The starting design is a 117-residue nanobody modelled against a DUF3107 domain-containing protein from Actinomycetes. Nothing here is measured: all structures and outcomes are computed predictions.

Target sequence: MEVKIGVSESSRELVVNSAQSPAEVEALVSTAFAGKDGVLSLEDEKGRKFLIQTAKVSYVEIGPSDPRKVGFATT

Starting design: QLQLVESGGGLVQAGGSMRLSCAASGFEGIVVVGWHRQAPGKQRELVAKIGGGGTLYDDSVKGRFTISRDNTKNTVYLQMNSLKVEDTAVYYCAALHFRDGVFRWYWGQGTQVTVSS

The two are predicted to dock like this:
């Protein structure tokens, strides 16, 4: 599922393809912004880690789980 | 859409006290809310935040400032004691809101705090 992150001092949007559920990502983001560490840490399906300073995040969009968006064959 | 309106700013003598208020249009969906300040020629910096089971303060204000909230009034307060000239800044209320899968920051328009020697 896609997680989109807007960075306030950049025109770039980060996209992380997370293996976690939408609820797991929601809890992880909530904890990061409530905590002291100042870093949001997300991991993609390939194990790549994204470390983003919470002070630089303008939004986080948790996408829907839709593995069939591109018309996967049913065979 | 979340709306935030600050009030309570003004002129105060060094060593004095002031309370800022931030009226929110509602607390539903707020994950964290807090105060930031921007002094002339400086970047905006975190002062204090509340949410996620606790409070956090910048080291420069610990022991002098207290953040609190009143859920029945949808209002967040910043009690500022032992004010210093260095606390002079525009103070912004900011909240992280979550709705429909989206976390987003909302900001108020700011209120000026001026501490005179």
């Amino acid at each position: 599922m896609e997680v989109k992150i807007g960075v306030s001092e950049s025109s770039r949007e980060l996209v992380v393809n997370s293996a976690q559920s939408p609820a797991e990502v929601e809890a992880l983001v909530s904890t990061a912004f409530a905590g002291k560490d100042g870093v949001l840490s997300l991991e993609d399906e390939k194990g790549r880690k994204f470390l983003i300073q919470t002070a630089k995040v303008s939004y986080v969009e948790i996408g829907p789980s839709d593995p069939r968006k591109v018309g996967f064959a049913t065979t | 859409q979340l709306q935030l309106v600050e009030s309570g700013g003004g002129l105060v003598q060094a060593g004095g006290s002031m309370r800022l208020s931030c009226a929110a249009s509602g607390f539903e969906g707020i994950v964290v809310v807090g105060w930031h300040r921007q002094a002339p020629g400086k970047q905006r910096e975190l002062v204090a935040k509340i949410g996620g089971g606790g409070t956090l303060y910048d080291d420069s204000v610990k022991g002098r400032f207290t953040i609190s909230r009143d859920n029945t009034k949808n209002t967040v307060y910043l009690q500022m004691n032992s004010l210093k000239v260095e606390d002079t800044a525009v103070y912004y209320c900011a909240a992280l809101h979550f709705r429909d899968g989206v976390f987003r920051w909302y900001w108020g328009q700011g209120t000026q705090v001026t501490v005179s020697s």

Residues are numbered sequentially along each chain, without an antibody scheme. The binder's CDR3 runs alongside a target strand, with G101, F103 and W105 making backbone-to-backbone hydrogen bonds to target I62, V60 and S58, respectively. Binder F103 also reaches between that strand and a helix, among target E26, V29, V60 and I62. Nearby, binder V102 rests on target E61, F98 on target E26, and L96 and W105 on target F33.

From CDR1, V31 meets target S30. From CDR2, K49 hydrogen-bonds to the backbone of target F33 and G35, and L56 lies against target G35 and K36. Each variant is compared with the parent sequence, meaning the best design up to that point.

Under the K49->N variant, interaction with the target is predicted to be strongly disfavoured. The CDR2 lysine bonds to the backbone of both target F33 and G35, where the helix gives way to a loop, while asparagine keeps only the bond to F33. A long, positively charged side chain probably suits the exposed carbonyls at this helix end better.

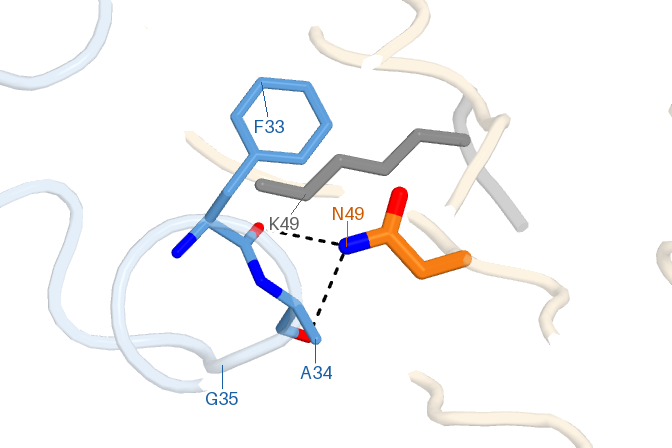
K49->N is shown with the old side chain in gray, the new one in orange, and target F33, A34 and G35 in blue. Only one of the repeated predictions is pictured each time, with dashes for its possible hydrogen bonds; a bond that most other predictions lack is treated as absent in the text.

Carrying F98->L, the binder forms a predicted interaction that roughly matches that of the parent sequence. Leucine lies against target E26 as phenylalanine does, which suggests that this CDR3 contact does not require a ring. The parent sequence keeps F98.

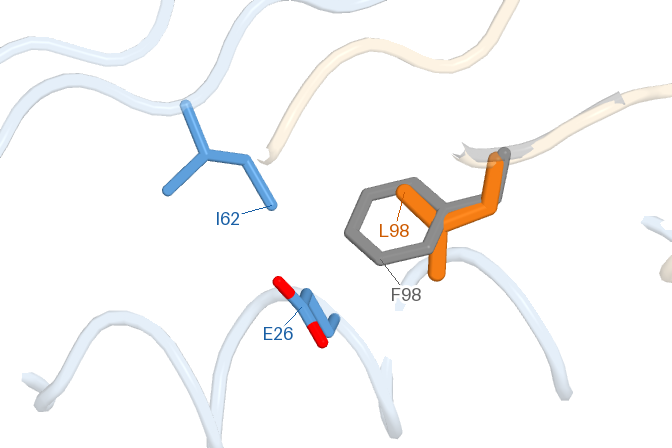
F98->L is shown beside target E26 and I62.

As far as predicted binding goes, K49->F is highly detrimental. The variant cannot be placed reliably on the target, so its contacts are unknown. Phenylalanine has neither a charge nor a side-chain hydrogen-bond donor, and losing the bonds to target F33 and G35 is a likely cause.

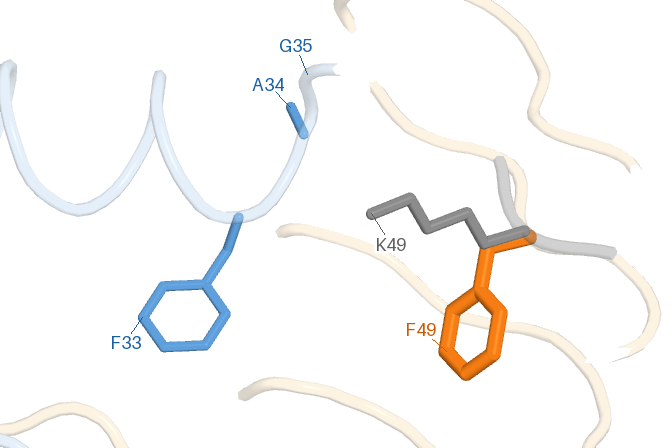
K49->F is laid onto the parent's pose near target F33, A34 and G35.

Under the L96->M variant, binding is expected to be essentially unaffected. Both side chains give CDR3 a nonpolar surface against target F33, and flexible methionine seems to fill the same role. Binder F103 picks up a contact with target S30, but with no overall gain L96 stays.

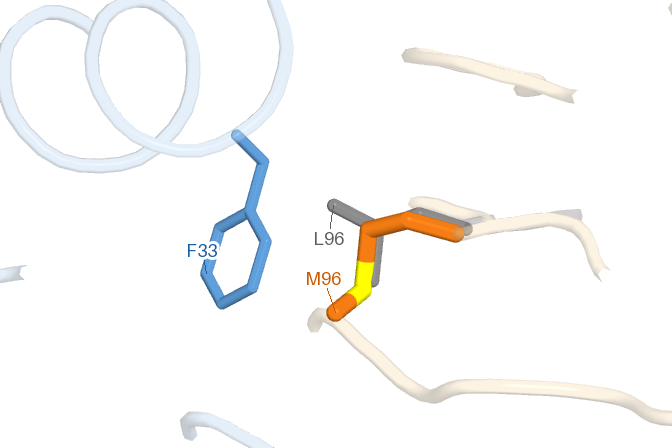
L96->M is shown next to target F33.

With F103->L, the binder's modelled interaction is far weaker than that of the parent sequence. The phenylalanine spans target E26 and V29 on the helix and V60 and I62 on the strand, whereas the variant has no dependable placement. Leucine is also hydrophobic, but may be too small and the wrong shape to bridge this space.

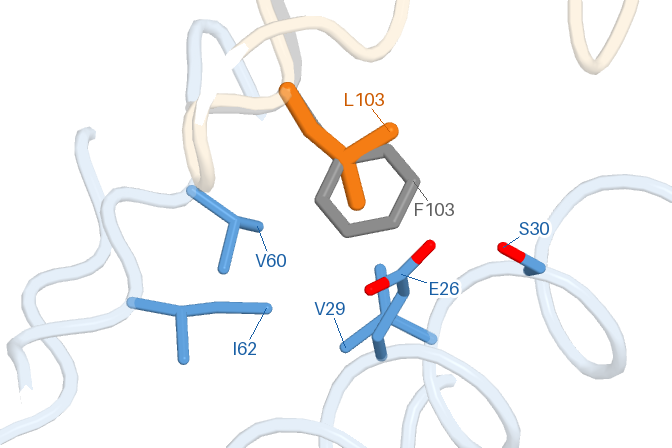
F103->L is shown among target E26, V29, S30, V60 and I62.

For computed binding, F103->H is very harmful. How this variant sits is uncertain too. Histidine keeps a flat ring, but a smaller and more polar one, which plausibly makes a poor partner for target V29, V60 and I62.

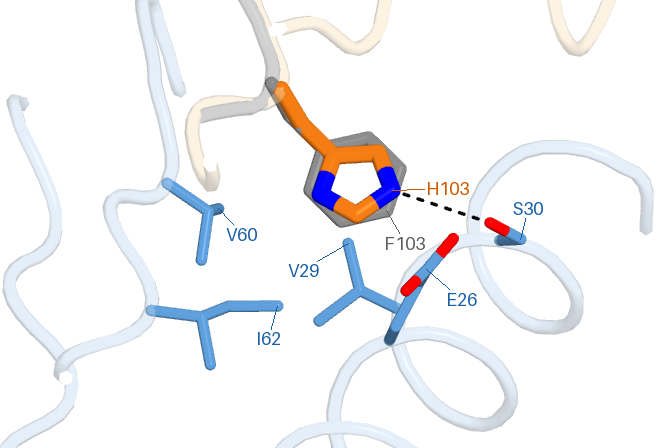
F103->H is shown with target E26, V29, S30, V60 and I62.

The F103->M variant is predicted to disfavour the interaction heavily. No trustworthy arrangement emerges to replace the parent's contacts with helix and strand. Methionine is nonpolar and adaptable, so the result suggests that hydrophobicity alone cannot stand in for a rigid aromatic face.

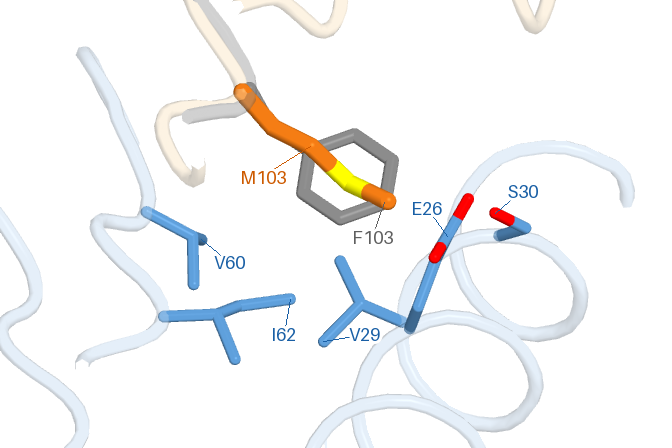
Target E26, V29, S30, V60 and I62 are drawn around F103->M.

Carrying F103->Y, the binder is expected to interact much more weakly than the parent sequence. Tyrosine adds only a hydroxyl, yet the complex is no longer modelled with confidence. That group may crowd the site or lack a hydrogen-bond partner among the target's nonpolar side chains, and F103 is retained.

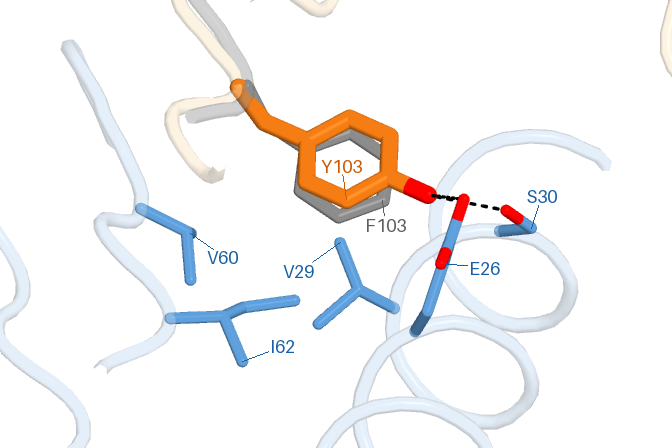
F103->Y is shown among target E26, V29, S30, V60 and I62.

As far as modelled binding goes, V102->Y is detrimental. Both residues lie against target E61, so the contacts do not explain the loss. One possibility is that valine, which branches close to the backbone, better supports the extended shape of this stretch of CDR3.

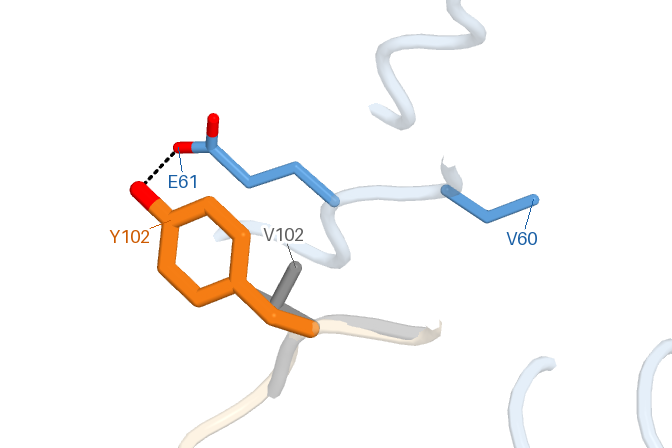
V102->Y is shown beside target V60 and E61.

Under the F98->Y variant, interaction with the target is predicted to be favoured. The ring still rests on target E26, and the residue now hydrogen-bonds to it as well. Since leucine keeps the packing without any benefit, the likely source of the gain is tyrosine's hydroxyl, a natural donor for a glutamate. Y98 enters the parent sequence.

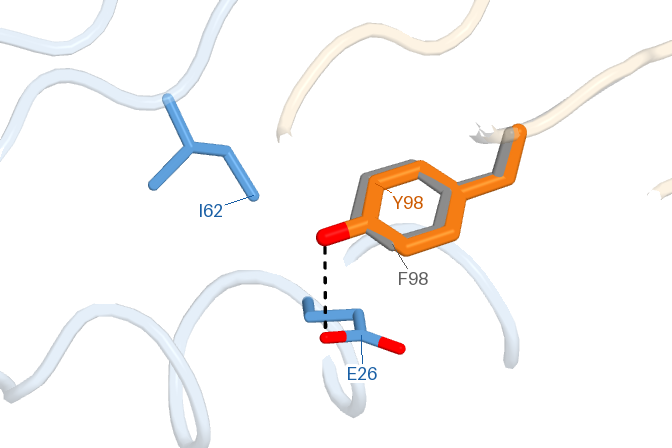
F98->Y is shown with target E26 and I62.

With V31->N, the computed interaction is far weaker than that of the updated parent sequence. In CDR1, a glancing contact with target S30 becomes a hydrogen bond, but binder W105 loses its packing against target S58. The new bond may not repay the cost of taking asparagine out of water, or it may shift the binder, and V31 stays.

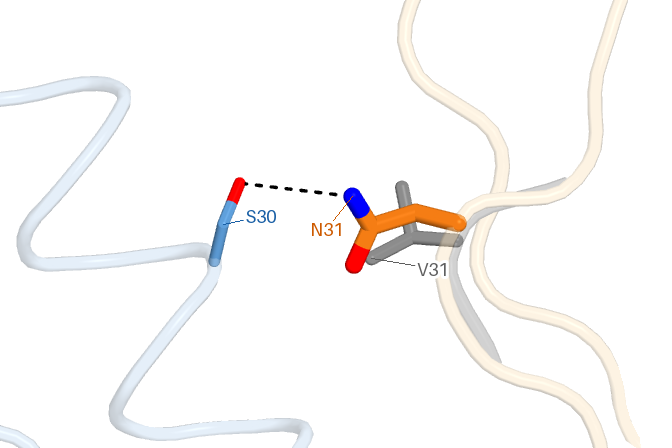
V31->N is shown next to target S30.

In terms of predicted binding, G54->N is beneficial. The CDR2 glycine has no consistent contact with the target, while asparagine just brushes target A34, and binder V32 gains packing against target F33. So light a touch suggests an indirect benefit, perhaps from the loops settling more closely around the helix end. N54 is carried forward with Y98.

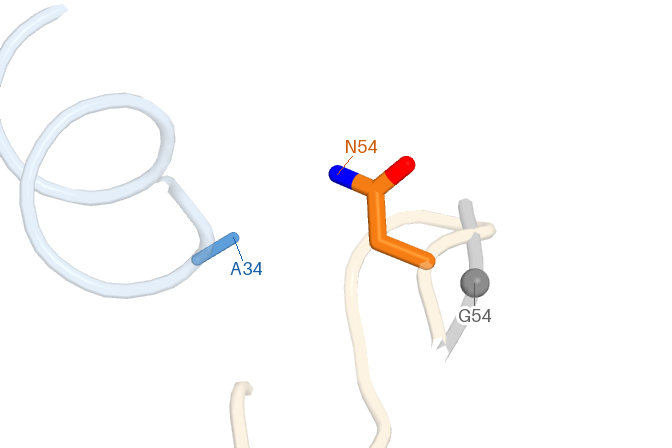
G54->N is shown beside target A34.

Applied to this new parent sequence, F103->H is again predicted to disfavour the interaction strongly. This time the contacts can be read: histidine keeps the backbone bond to target V60, still meets E26 and V29, and hydrogen-bonds to S30. It loses the packing that phenylalanine has here against target S30 and V60, and a polar bond appears to be poor compensation.

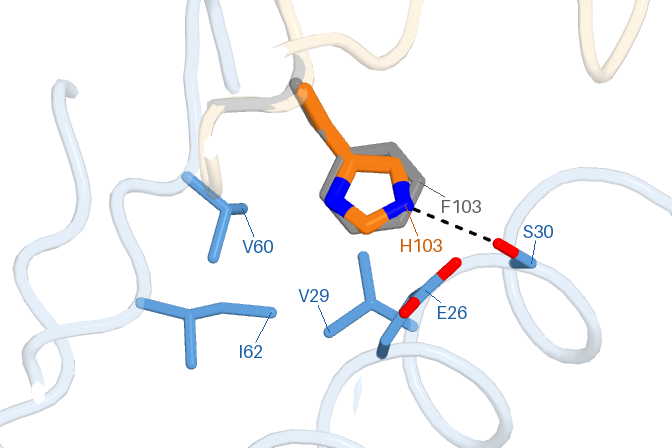
F103->H is drawn with target E26, V29, S30, V60 and I62.

Carrying V102->I, the binder has a modelled interaction about equal to that of the parent sequence. Isoleucine shares valine's branching and its contact with target E61. The extra carbon seems to add nothing useful, so V102 remains.

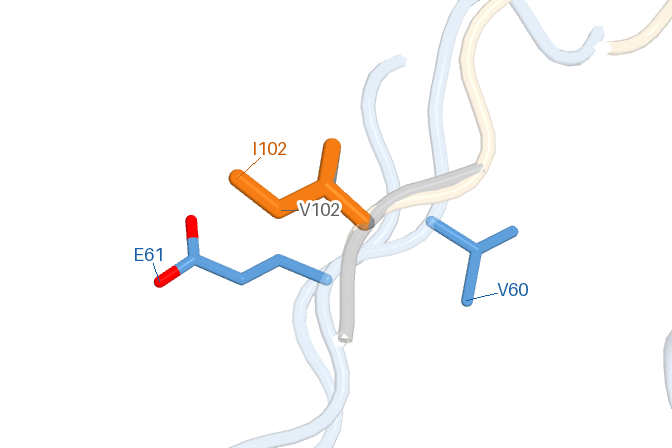
V102->I is shown with target V60 and E61.

As far as expected binding goes, V102->P is severely detrimental. Valine lies against target E61, but the proline variant finds no reliable position. Proline restricts the backbone and lacks an amide hydrogen, so it probably distorts the segment in which binder G101 and F103 pair with the target strand.

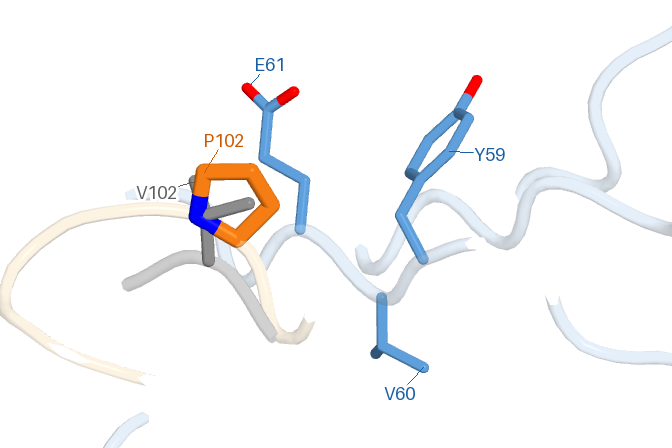
V102->P is shown beside target Y59, V60 and E61.

Under the W105->M variant, the computed interaction is favoured. Methionine preserves this CDR3 position's contact with target F33 and its backbone bond to target S58. It gives up packing on S58, and binder F103 loses its contact with target S30, so the contacts offer no clear reason for the gain. A slimmer, flexible side chain may simply fit more easily, and M105 joins the parent sequence.

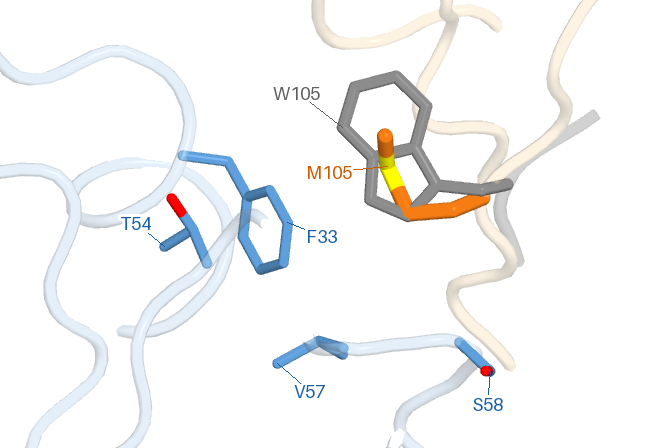
W105->M is shown among target F33, T54, V57 and S58.

With G101->K, the binder's predicted interaction is on a par with that of the parent sequence. The backbone bond from CDR3 to target I62 survives, and lysine adds packing against the same residue. There appears to be room for a side chain but little reward for this one, so G101 is kept.

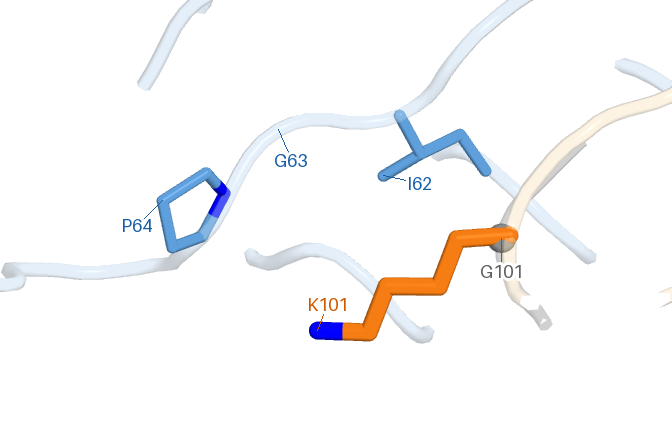
G101->K is shown near target I62, G63 and P64.

For modelled binding, L96->Y is highly detrimental. Tyrosine still contacts target F33 and binder F103 regains target S30, but binder M105 loses its hold on F33. Given that methionine is tolerated at position 96 in an earlier parent, the bulky ring probably crowds its neighbour away from their shared partner.

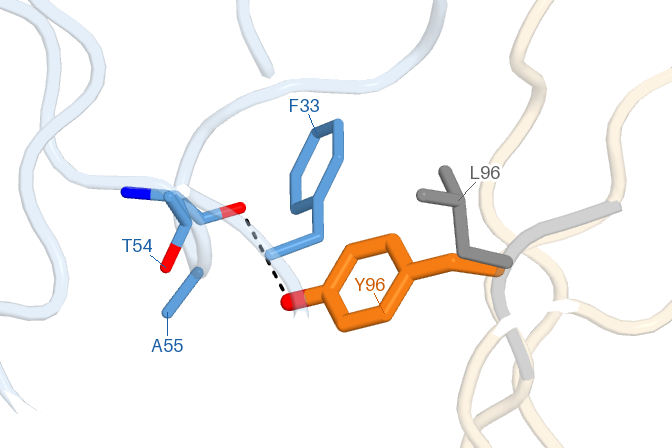
L96->Y is shown with target F33, T54 and A55.

Under the V102->I variant, now alongside M105, interaction with the target is expected to be about unchanged. Valine in this parent only grazes target V60 and E61, while isoleucine rests more fully on E61. The fuller contact brings no evident advantage, and the mutation is not adopted.

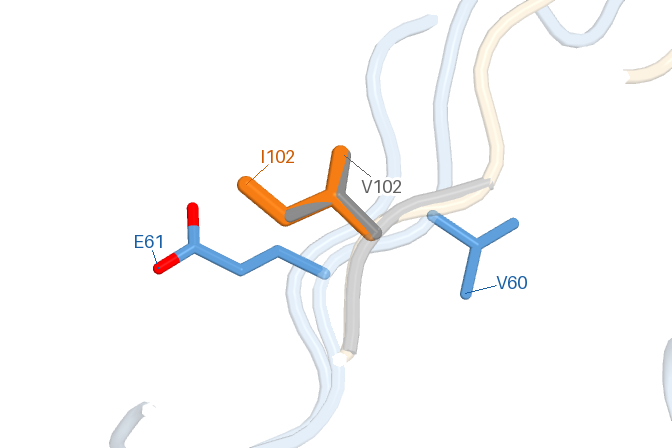
Target V60 and E61 are drawn beside V102->I.

The best design overall carries G54->N/F98->Y/W105->M. It is predicted to bind far better than the starting design, and its interface is modelled with confidence.

Its sequence is: QLQLVESGGGLVQAGGSMRLSCAASGFEGIVVVGWHRQAPGKQRELVAKIGGGNTLYDDSVKGRFTISRDNTKNTVYLQMNSLKVEDTAVYYCAALHYRDGVFRMYWGQGTQVTVSS

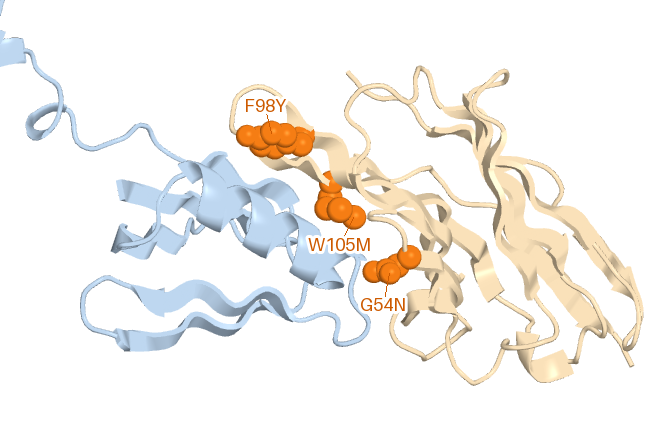
The whole final complex is shown with the target in pale blue, the binder in pale orange, and the side chains from G54->N/F98->Y/W105->M as orange spheres.

Against this target, the predictions favour a CDR3 that pairs with the strand, using the backbone of binder positions 101, 103 and 105 to bond to target I62, V60 and S58. At its centre they favour phenylalanine at 103, bridging helix and strand, where leucine, methionine, histidine and tyrosine all fare much worse. Position 102 does best with valine or isoleucine, and position 101 accepts glycine or lysine.

Along the helix, they favour binder Y98, which both packs against and hydrogen-bonds to target E26, and binder K49, which reaches the backbone of target F33 and G35. Target F33 is best met by moderately sized nonpolar side chains: leucine or methionine at binder position 96, and methionine at 105. Asparagine is preferred to glycine at binder position 54, possibly because it helps binder V32 join that cluster. The final model also places binder L56 on target G35 and K36, binder R104 on target Y59, and the framework's K62 near the like charge of target K36, though no variant tests these positions.

The changes to avoid, by these predictions, are replacing binder F103 or K49, putting proline or tyrosine at 102, placing tyrosine at 96, and swapping V31 for asparagine. An added hydrogen bond is favoured where the existing packing survives, as with Y98, and disfavoured in the variants that lose packing along the way, as with N31 and H103.